# Design review: a minibinder against an Imm-5-like protein

The target is an Imm-5-like domain-containing protein from Spirochaetia, and the chain shown may be one domain of it.

Target sequence: MDHHRQLMSWALAMTEHLIPYLSTSVDSLLLEALEIGKQWGEGSVGTGEAMGMSRSVHKHAQSVADPAYKLFCRAVGQAVATAHMADHSMGPVYYGRKLVTLLGMDADKELAWQLATLHELCPSLADGVVEALSEKGII

Its binding site is largely helical and mixes methionines, histidines and tyrosines with several basic side chains. The starting binder, 74 residues long, meets this surface through its second and third helices.

Starting binder: MSARRRLSRTPLMRRYSDRLFWAFIYYDEFDDRNGGTAATARLSDIIDRMSRAHYRGDFRRFRRLLRRHRRYFQ

Structure prediction before any mutation:
């Protein structure tokens, strides 16, 4: 699996890790978006289709009232946008930590999980991605 | 040549990828403050156009969109 697809796998894993924290079930648009991200990683969906779905998810978030679910929508949108550019894979780090903080959970524990998962899924990229996260000021 | 072409776009891609990444974040923060107003919808359309320009490698259009709409990204 190439480096760009490894980063999509990481983005999706971080986003899916948030699902048990939600007080509601994931709506069908978001489930479809996660599936399109997986299909892009498998080569069965094109980048344009994944980009379109990501933009639909971000627009959907505008109408979401629950703050935690709104952050989850944004994490999903950023994860799927990884198909367009690798930097979007870092969006779920940003939004996932904001979400767990909003819920009164330990953001440092969530980050530790996110980085452990990065090293597992993207072993050759992990150090470079940590540096990029730091350079952006996300961590 | 194809792989080299993808790699030769990397410096501009990297520079504008960071800008676009933060544009999405700024849009989300704007939405939080303004609650889905007409201004939020307008910013969403600007981000969509910037994203498409970036994907196509049309960085002249990407820069023009940034300049024209700089009030949203400052």
């Amino acid at each position: 699996m190439d480096h760009h697809r490894q980063l999509m796998s990481w983005a999706l894993a971080m986003t899916e890790h948030l699902i048990p924290y939600l007080s509601t079930s994931v709506d069908s648009l978001l489930l479809e978006a996660l599936e399109i991200g997986k299909q892009w990683g498998e080569g069965s969906v094109g980048t344009g289709e994944a980009m379109g779905m990501s933009r639909s998810v971000h627009k959907h978030a505008q109408s979401v009232a629950d703050p935690a679910y709104k952050l989850f929508c944004r994490a999903v949108g950023q994860a799927v946008a990884t198909a367009h550019m690798a930097d979007h894979s870092m969006g779920p780090v940003y939004y996932g930590r904001k979400l767990v903080t909003l819920l009164g959970m330990d953001a440092d524990k969530e980050l530790a999980w996110q980085l452990a998962t990065l090293h597992e899924l993207c072993p050759s990229l992990a150090d470079g991605v940590v540096e990029a996260l730091s350079e952006k000021g996300i961590i | 040549m194809s792989a080299r072409r993808r790699l030769s776009r990397t410096p501009l891609m990297r520079r504008y990828s960071d800008r676009l990444f933060w544009a999405f974040i700024y849009y989300d923060e704007f939405d939080d403050r303004n609650g889905g107003t007409a201004a939020t919808a307008r910013l969403s359309d600007i981000i969509d156009r910037m994203s498409r320009a970036h994907y196509r490698g049309d960085f002249r259009r990407f820069r023009r969109l940034l300049r024209r709409h700089r009030r949203y990204f400052q």

Every structure and effect on binding described here is computed by a predictive model, not measured. Each variant is compared with the parent sequence, meaning the best design up to that point, and its edits are kept only where stated.

## 1. Y55N

Y55N, in binder helix 3, is predicted to diminish binding sharply. The tyrosine rests against target Thr47, Met51 and His84, whereas asparagine reaches only His84. A small polar side chain probably leaves this partly nonpolar patch uncovered.

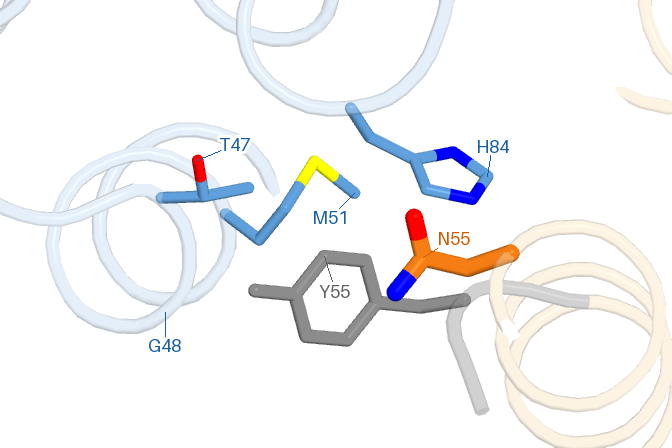
Y55N, with the old side chain gray, the new one orange, and target Thr47, Gly48, Met51 and His84 blue. In every panel, a dashed line is a polar contact in that particular model; the text goes by what most predictions agree on, which may be fewer bonds.

## 2. H54W

With H54W, also in helix 3, the modelled interface deteriorates greatly. The histidine hydrogen-bonds to target His84 and lies against both His84 and Met85. The tryptophan variant cannot be placed reliably, so crowding by the larger ring is only a possible explanation.

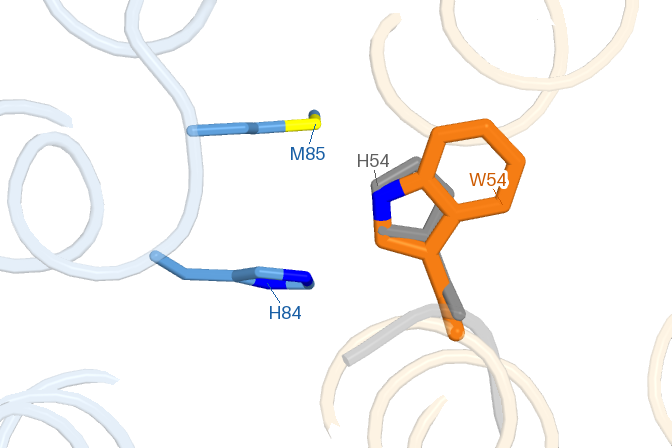
H54W overlaid on the parent's pose, beside target His84 and Met85.

## 3. S17N

S17N, in helix 2, is expected to help and is carried forward. Serine only grazes target Met85 and Asp87, while the longer asparagine settles against Met85. Binder Phe21 and Phe24 also gain contact with target Gln78, suggesting a closer fit along the helix.

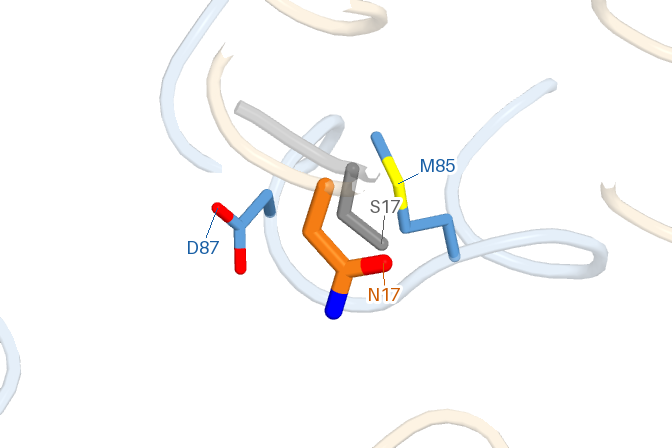
S17N next to target Met85 and Asp87.

## 4. F21H, D48Y and S51E

Together, F21H, D48Y and S51E are expected to hurt. In helix 2, binder His21 keeps target Met90 and Lys136 but loses the phenylalanine's contacts with Gln78, Asp87, Gly91 and Ile138. In helix 3, binder Tyr48 gives up salt bridges to target Arg55 and Lys59, while binder Glu51 gains hydrogen bonds to target His84 and His88. The losses may outweigh the gains, though this variant isolates no single edit.

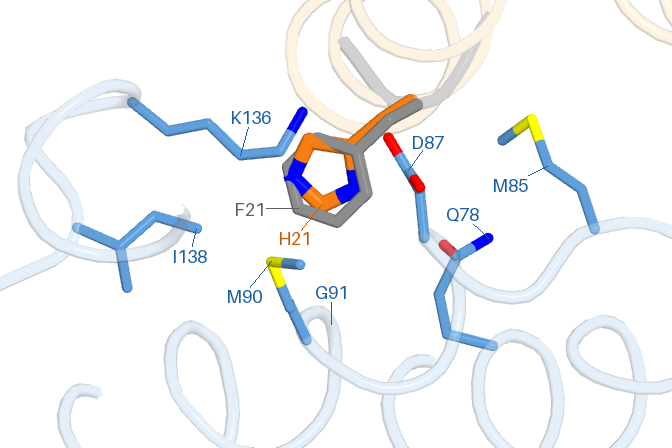
F21H among target Gln78, Asp87, Met90, Gly91, Lys136 and Ile138.

## 5. S51M

S51M leaves predicted binding about the same. Serine skims target Met51 and His84, and methionine leans on target Met51 and Arg55. The extra nonpolar contact brings no evident benefit.

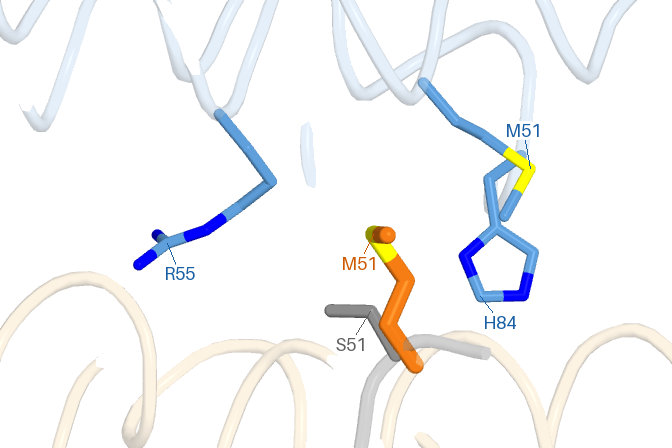
S51M with target Met51, Arg55 and His84.

## 6. A3S

A3S, in helix 1, is expected to make little difference. Alanine only brushes target His4 and serine has no lasting partner, so little is at stake.

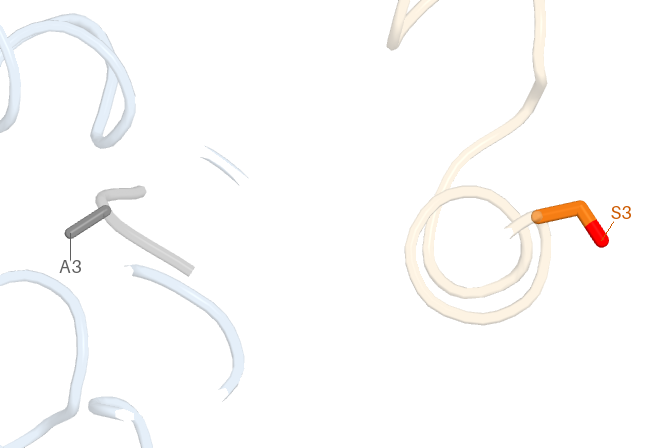
A3S with the old binder overlaid on the new pose and no target residue close enough to draw.

## 7. R4Y

R4Y is predicted to boost binding and joins the parent sequence. Arginine at this helix 1 position has no stable contact. Tyrosine nestles among target Leu7, Met90, Gly128, Val129 and Ala132, and hydrogen-bonds to the side chain and backbone of Asp87. A ring tipped with a hydroxyl appears well suited to this nonpolar pocket with a polar edge. Binder Arg5 also gains a salt bridge to target Glu135.

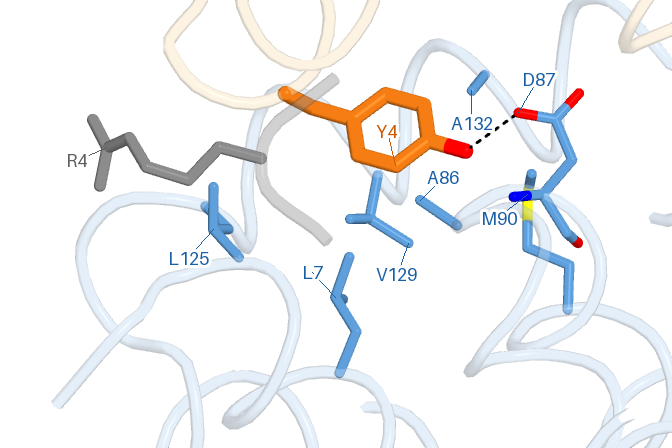
R4Y, with the old binder overlaid on the new pose, among target Leu7, Asp87, Met90, Val129 and Ala132.

## 8. S2N, Y4H and L20Y

The modelled interface deteriorates markedly with S2N, Y4H and L20Y. Binder His4 touches only target Met85, abandoning the tyrosine's pocket and hydrogen bonds. Binder Asn2, in a loop, finds no partner, and Tyr20 in helix 2 adds target His84 to the leucine's contact with Met85. The vacated pocket is a plausible cause, but the other edits may contribute.

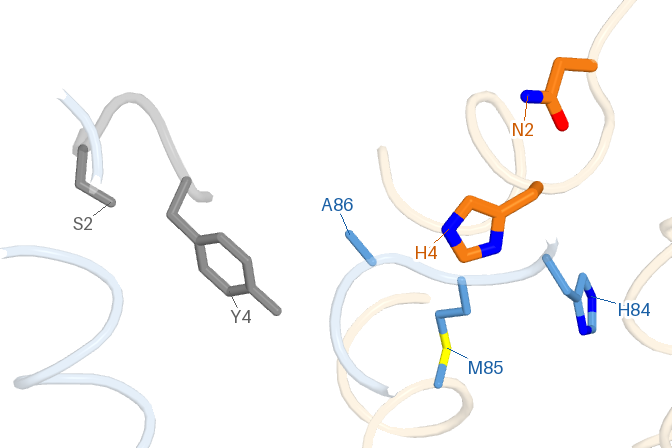
Y4H and S2N, with the old binder overlaid on the new pose, near target His84, Met85 and Ala86.

## 9. D48Y

Alone, D48Y has no clear effect on predicted binding. Aspartate forms salt bridges with target Arg55 and Lys59, while tyrosine lies along Arg55 and His58. The new packing may compensate for the lost charge pairing.

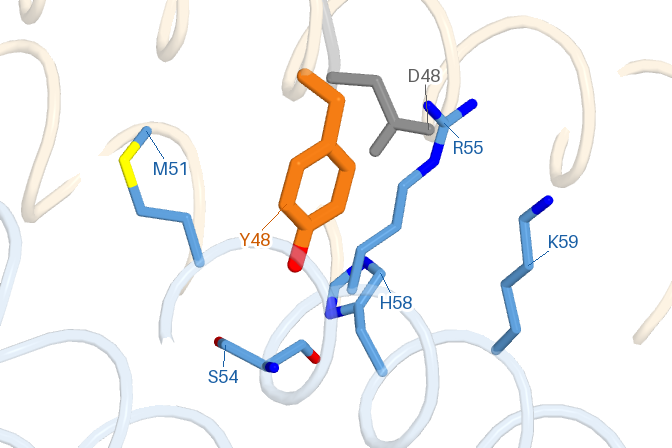
D48Y facing target Arg55, His58 and Lys59.

## 10. Y4R, R42D and R52D

Combining Y4R, R42D and R52D is predicted to diminish binding. Binder Arg4 loses all the tyrosine's pocket contacts. Neither new aspartate in helix 3 engages the target, although R52D removes a like charge near target Arg55. Given variant 7, losing the tyrosine is the likeliest cause.

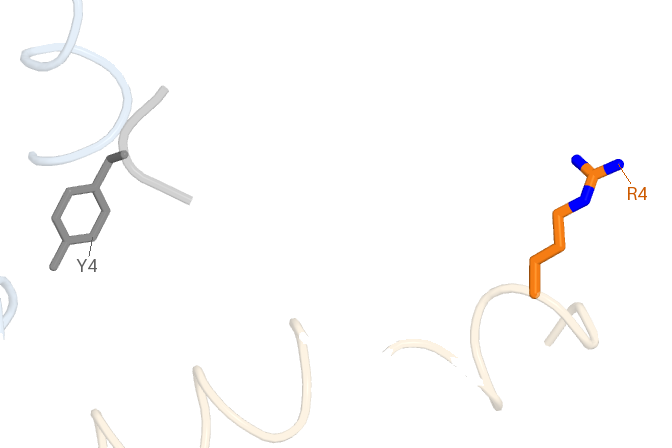
Y4R with the old binder overlaid on the new pose and no target residue within drawing range.

## 11. I47D

I47D, in helix 3, is expected to hurt badly. Both side chains scarcely reach target Arg55, so direct contacts do not explain the result. Binder Tyr27 loses its hold on target Gln62, and binder Asp28 loses a backbone hydrogen bond with target Arg74. A charge here may disturb how the binder's helices fit together.

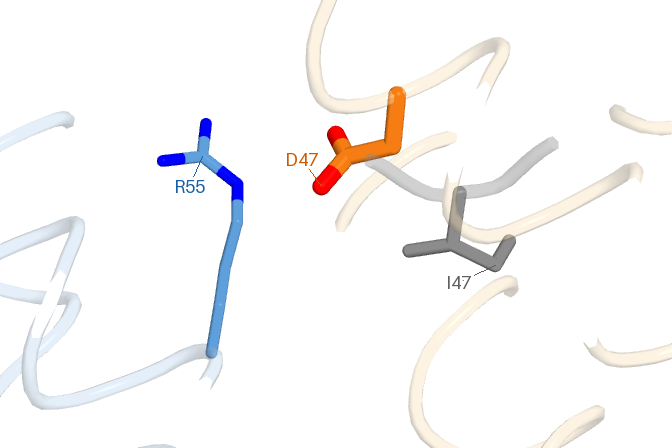
I47D near target Arg55.

## 12. R5H

The modelled interface holds steady with R5H. Arginine in helix 1 pairs with target Glu131 and Glu135, which histidine hardly reaches. These salt bridges seem dispensable, perhaps because water competes for them.

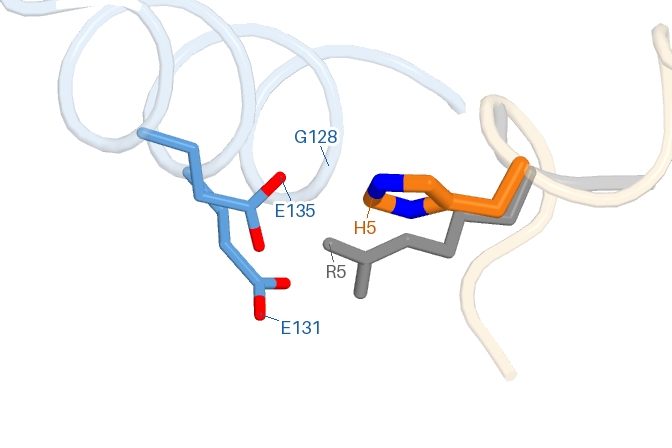
R5H opposite target Gly128, Glu131 and Glu135.

## 13. F24Y

F24Y, in helix 2, is expected neither to help nor to hurt. Either ring sits against target His58 and His88, and tyrosine also reaches Gln78. The shared aromatic packing is probably what matters.

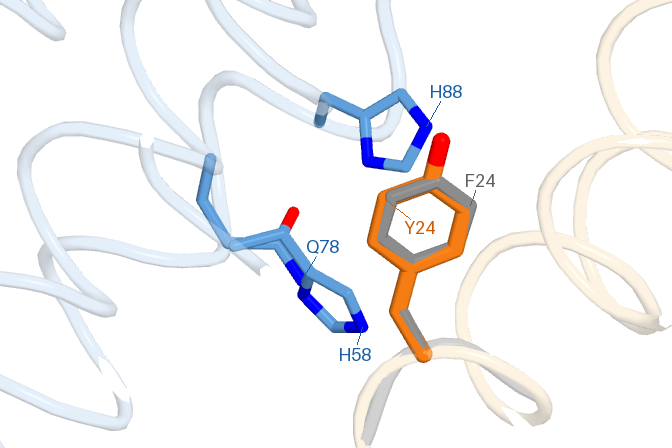
F24Y with target His58, Gln78 and His88.

## 14. R6E, I47V and S51D

Predicted binding stays level with R6E, I47V and S51D. Binder position 6 in helix 1 remains without a partner, and binder Val47 rests on target Arg55. Binder Asp51 hydrogen-bonds to target His84, showing that an added bond need not bring a net gain.

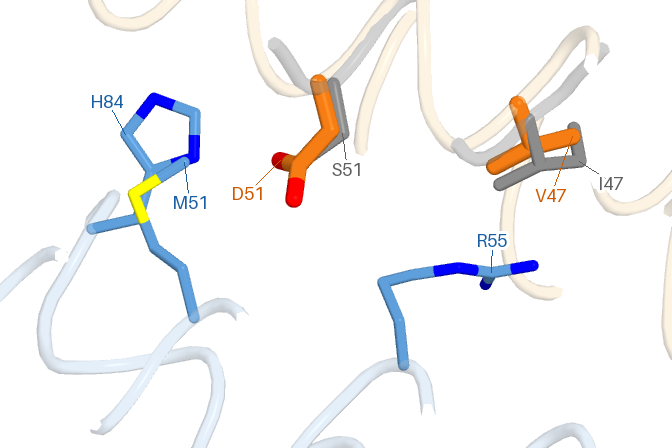
S51D and I47V beside target Met51, Arg55 and His84.

## 15. F21N

F21N is predicted to diminish binding severely. Phenylalanine spans target Asp87, Met90, Gly91, Lys136 and Ile138, while the asparagine variant has no dependable placement. Along with variant 4, this suggests the position needs a large nonpolar side chain.

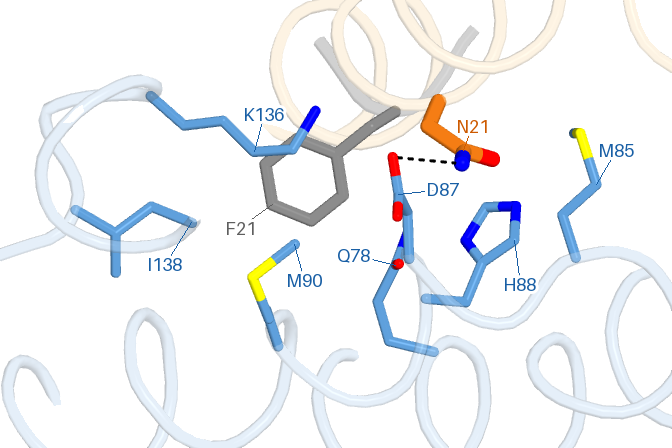
F21N amid target Asp87, His88, Met90, Lys136 and Ile138.

## 16. I47V

I47V by itself leaves the modelled interface much as it was. Isoleucine's faint contact with target Arg55 disappears at no apparent cost. Since valine is tolerated and aspartate is not, hydrophobic support within the binder may be this position's role.

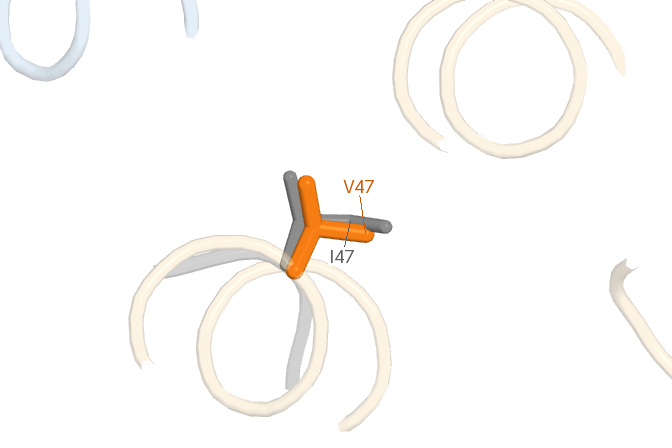
I47V, with no target residue near enough to show.

## 17. R49E

No real change in binding is expected from R49E. Neither side chain at this helix 3 position holds a target contact, which probably explains why reversing the charge is tolerated.

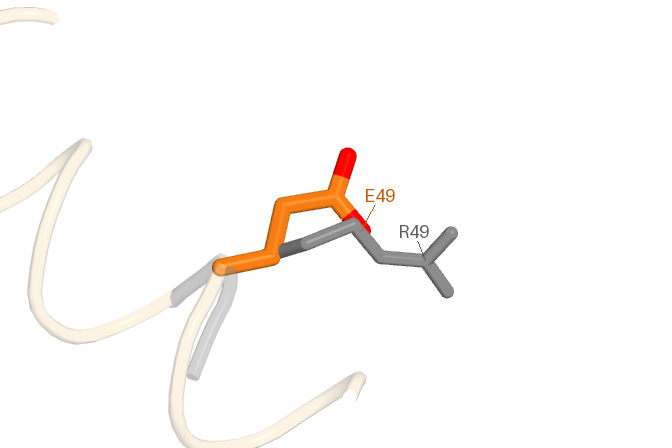
R49E, with no target residue in drawing range.

## 18. Y27H, G35P and R63N

With Y27H, G35P and R63N, the modelled interface improves, and all three are kept. In helix 2, binder His27 retains the tyrosine's packing and hydrogen bond with target Gln62 and adds both with His58. Binder Ser44 also gains a hydrogen bond to target Gln62. Binder Pro35, in a loop, and Asn63, in helix 4, stay clear of the target but could affect the fold, so the credit belongs to the set.

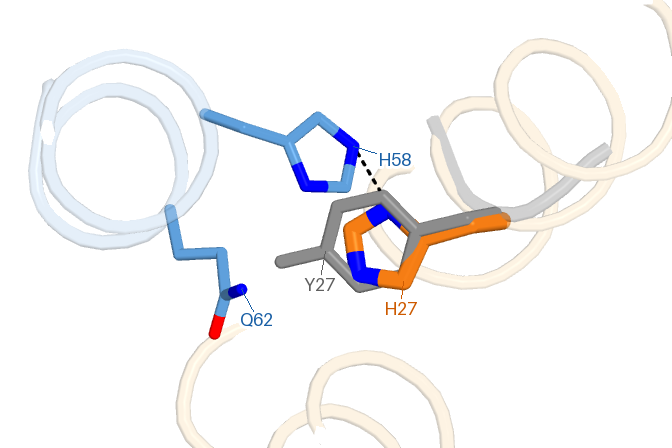
Y27H beside target His58 and Gln62.

## 19. D18S

D18S, in helix 2, is predicted to leave binding essentially unchanged. Aspartate forms a salt bridge with target Lys136 but sits near the like charge of Asp87. Serine hydrogen-bonds to the same lysine, so lost attraction and relieved repulsion may cancel.

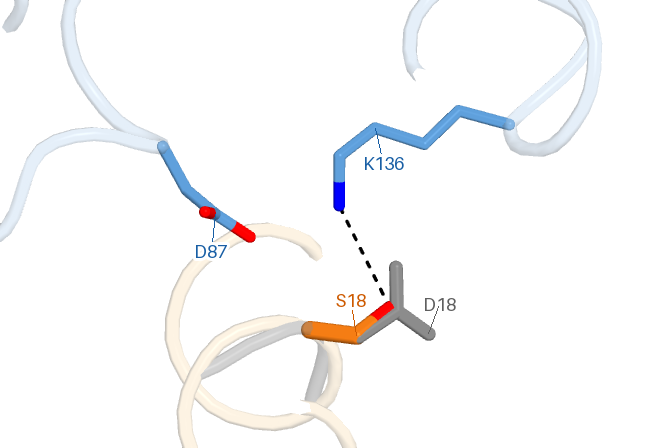
D18S with target Asp87 and Lys136.

## The best design and what the target wants

Variant 18 is the best overall, carrying R4Y, S17N, Y27H, G35P and R63N. Its interface is confidently modelled, and its predicted binding is far better than that of the start.

Final binder: MSAYRRLSRTPLMRRYNDRLFWAFIYHDEFDDRNPGTAATARLSDIIDRMSRAHYRGDFRRFNRLLRRHRRYFQ

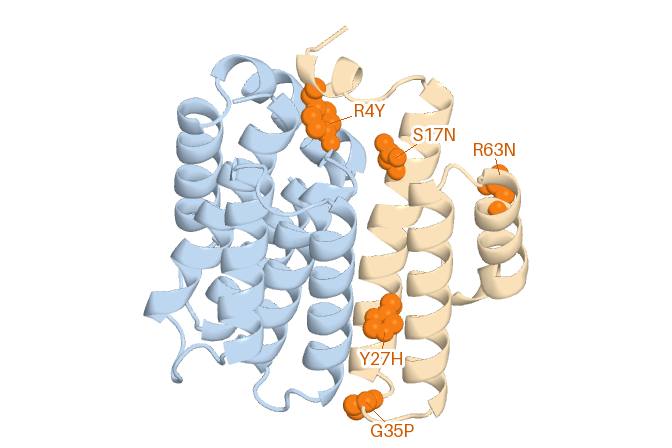
The final complex, with the target pale blue, the binder pale orange and side chains that differ from the start as orange spheres.

The predictions favor aromatic anchors on three binder helices. Tyr4 fills the pocket around target Leu7, Met90 and Val129 while bonding to Asp87. Binder Phe21 supplies a nonpolar ring over target Met90 and Ile138. Binder His54 offers a compact hydrogen-bonding ring to target His84, and binder Tyr55 covers target Thr47 and Met51.

Around these anchors, they favor binder Asn17 against target Met85, and binder His27, tested only with Pro35 and Asn63, against target His58 and Gln62. Phenylalanine and tyrosine serve equally at binder position 24. The binder's acidic Asp28, Asp31 and Asp32 pair with target Arg74, though no variant tests their importance.

The predictions disfavor smaller polar residues at binder positions 21 and 55, tryptophan at 54, losing the tyrosine at 4, and aspartate in place of isoleucine or valine at 47. Individual edits to the charged binder positions 5, 18, 48 and 49 change little, so fitting the rings to the target appears to matter more than those charges.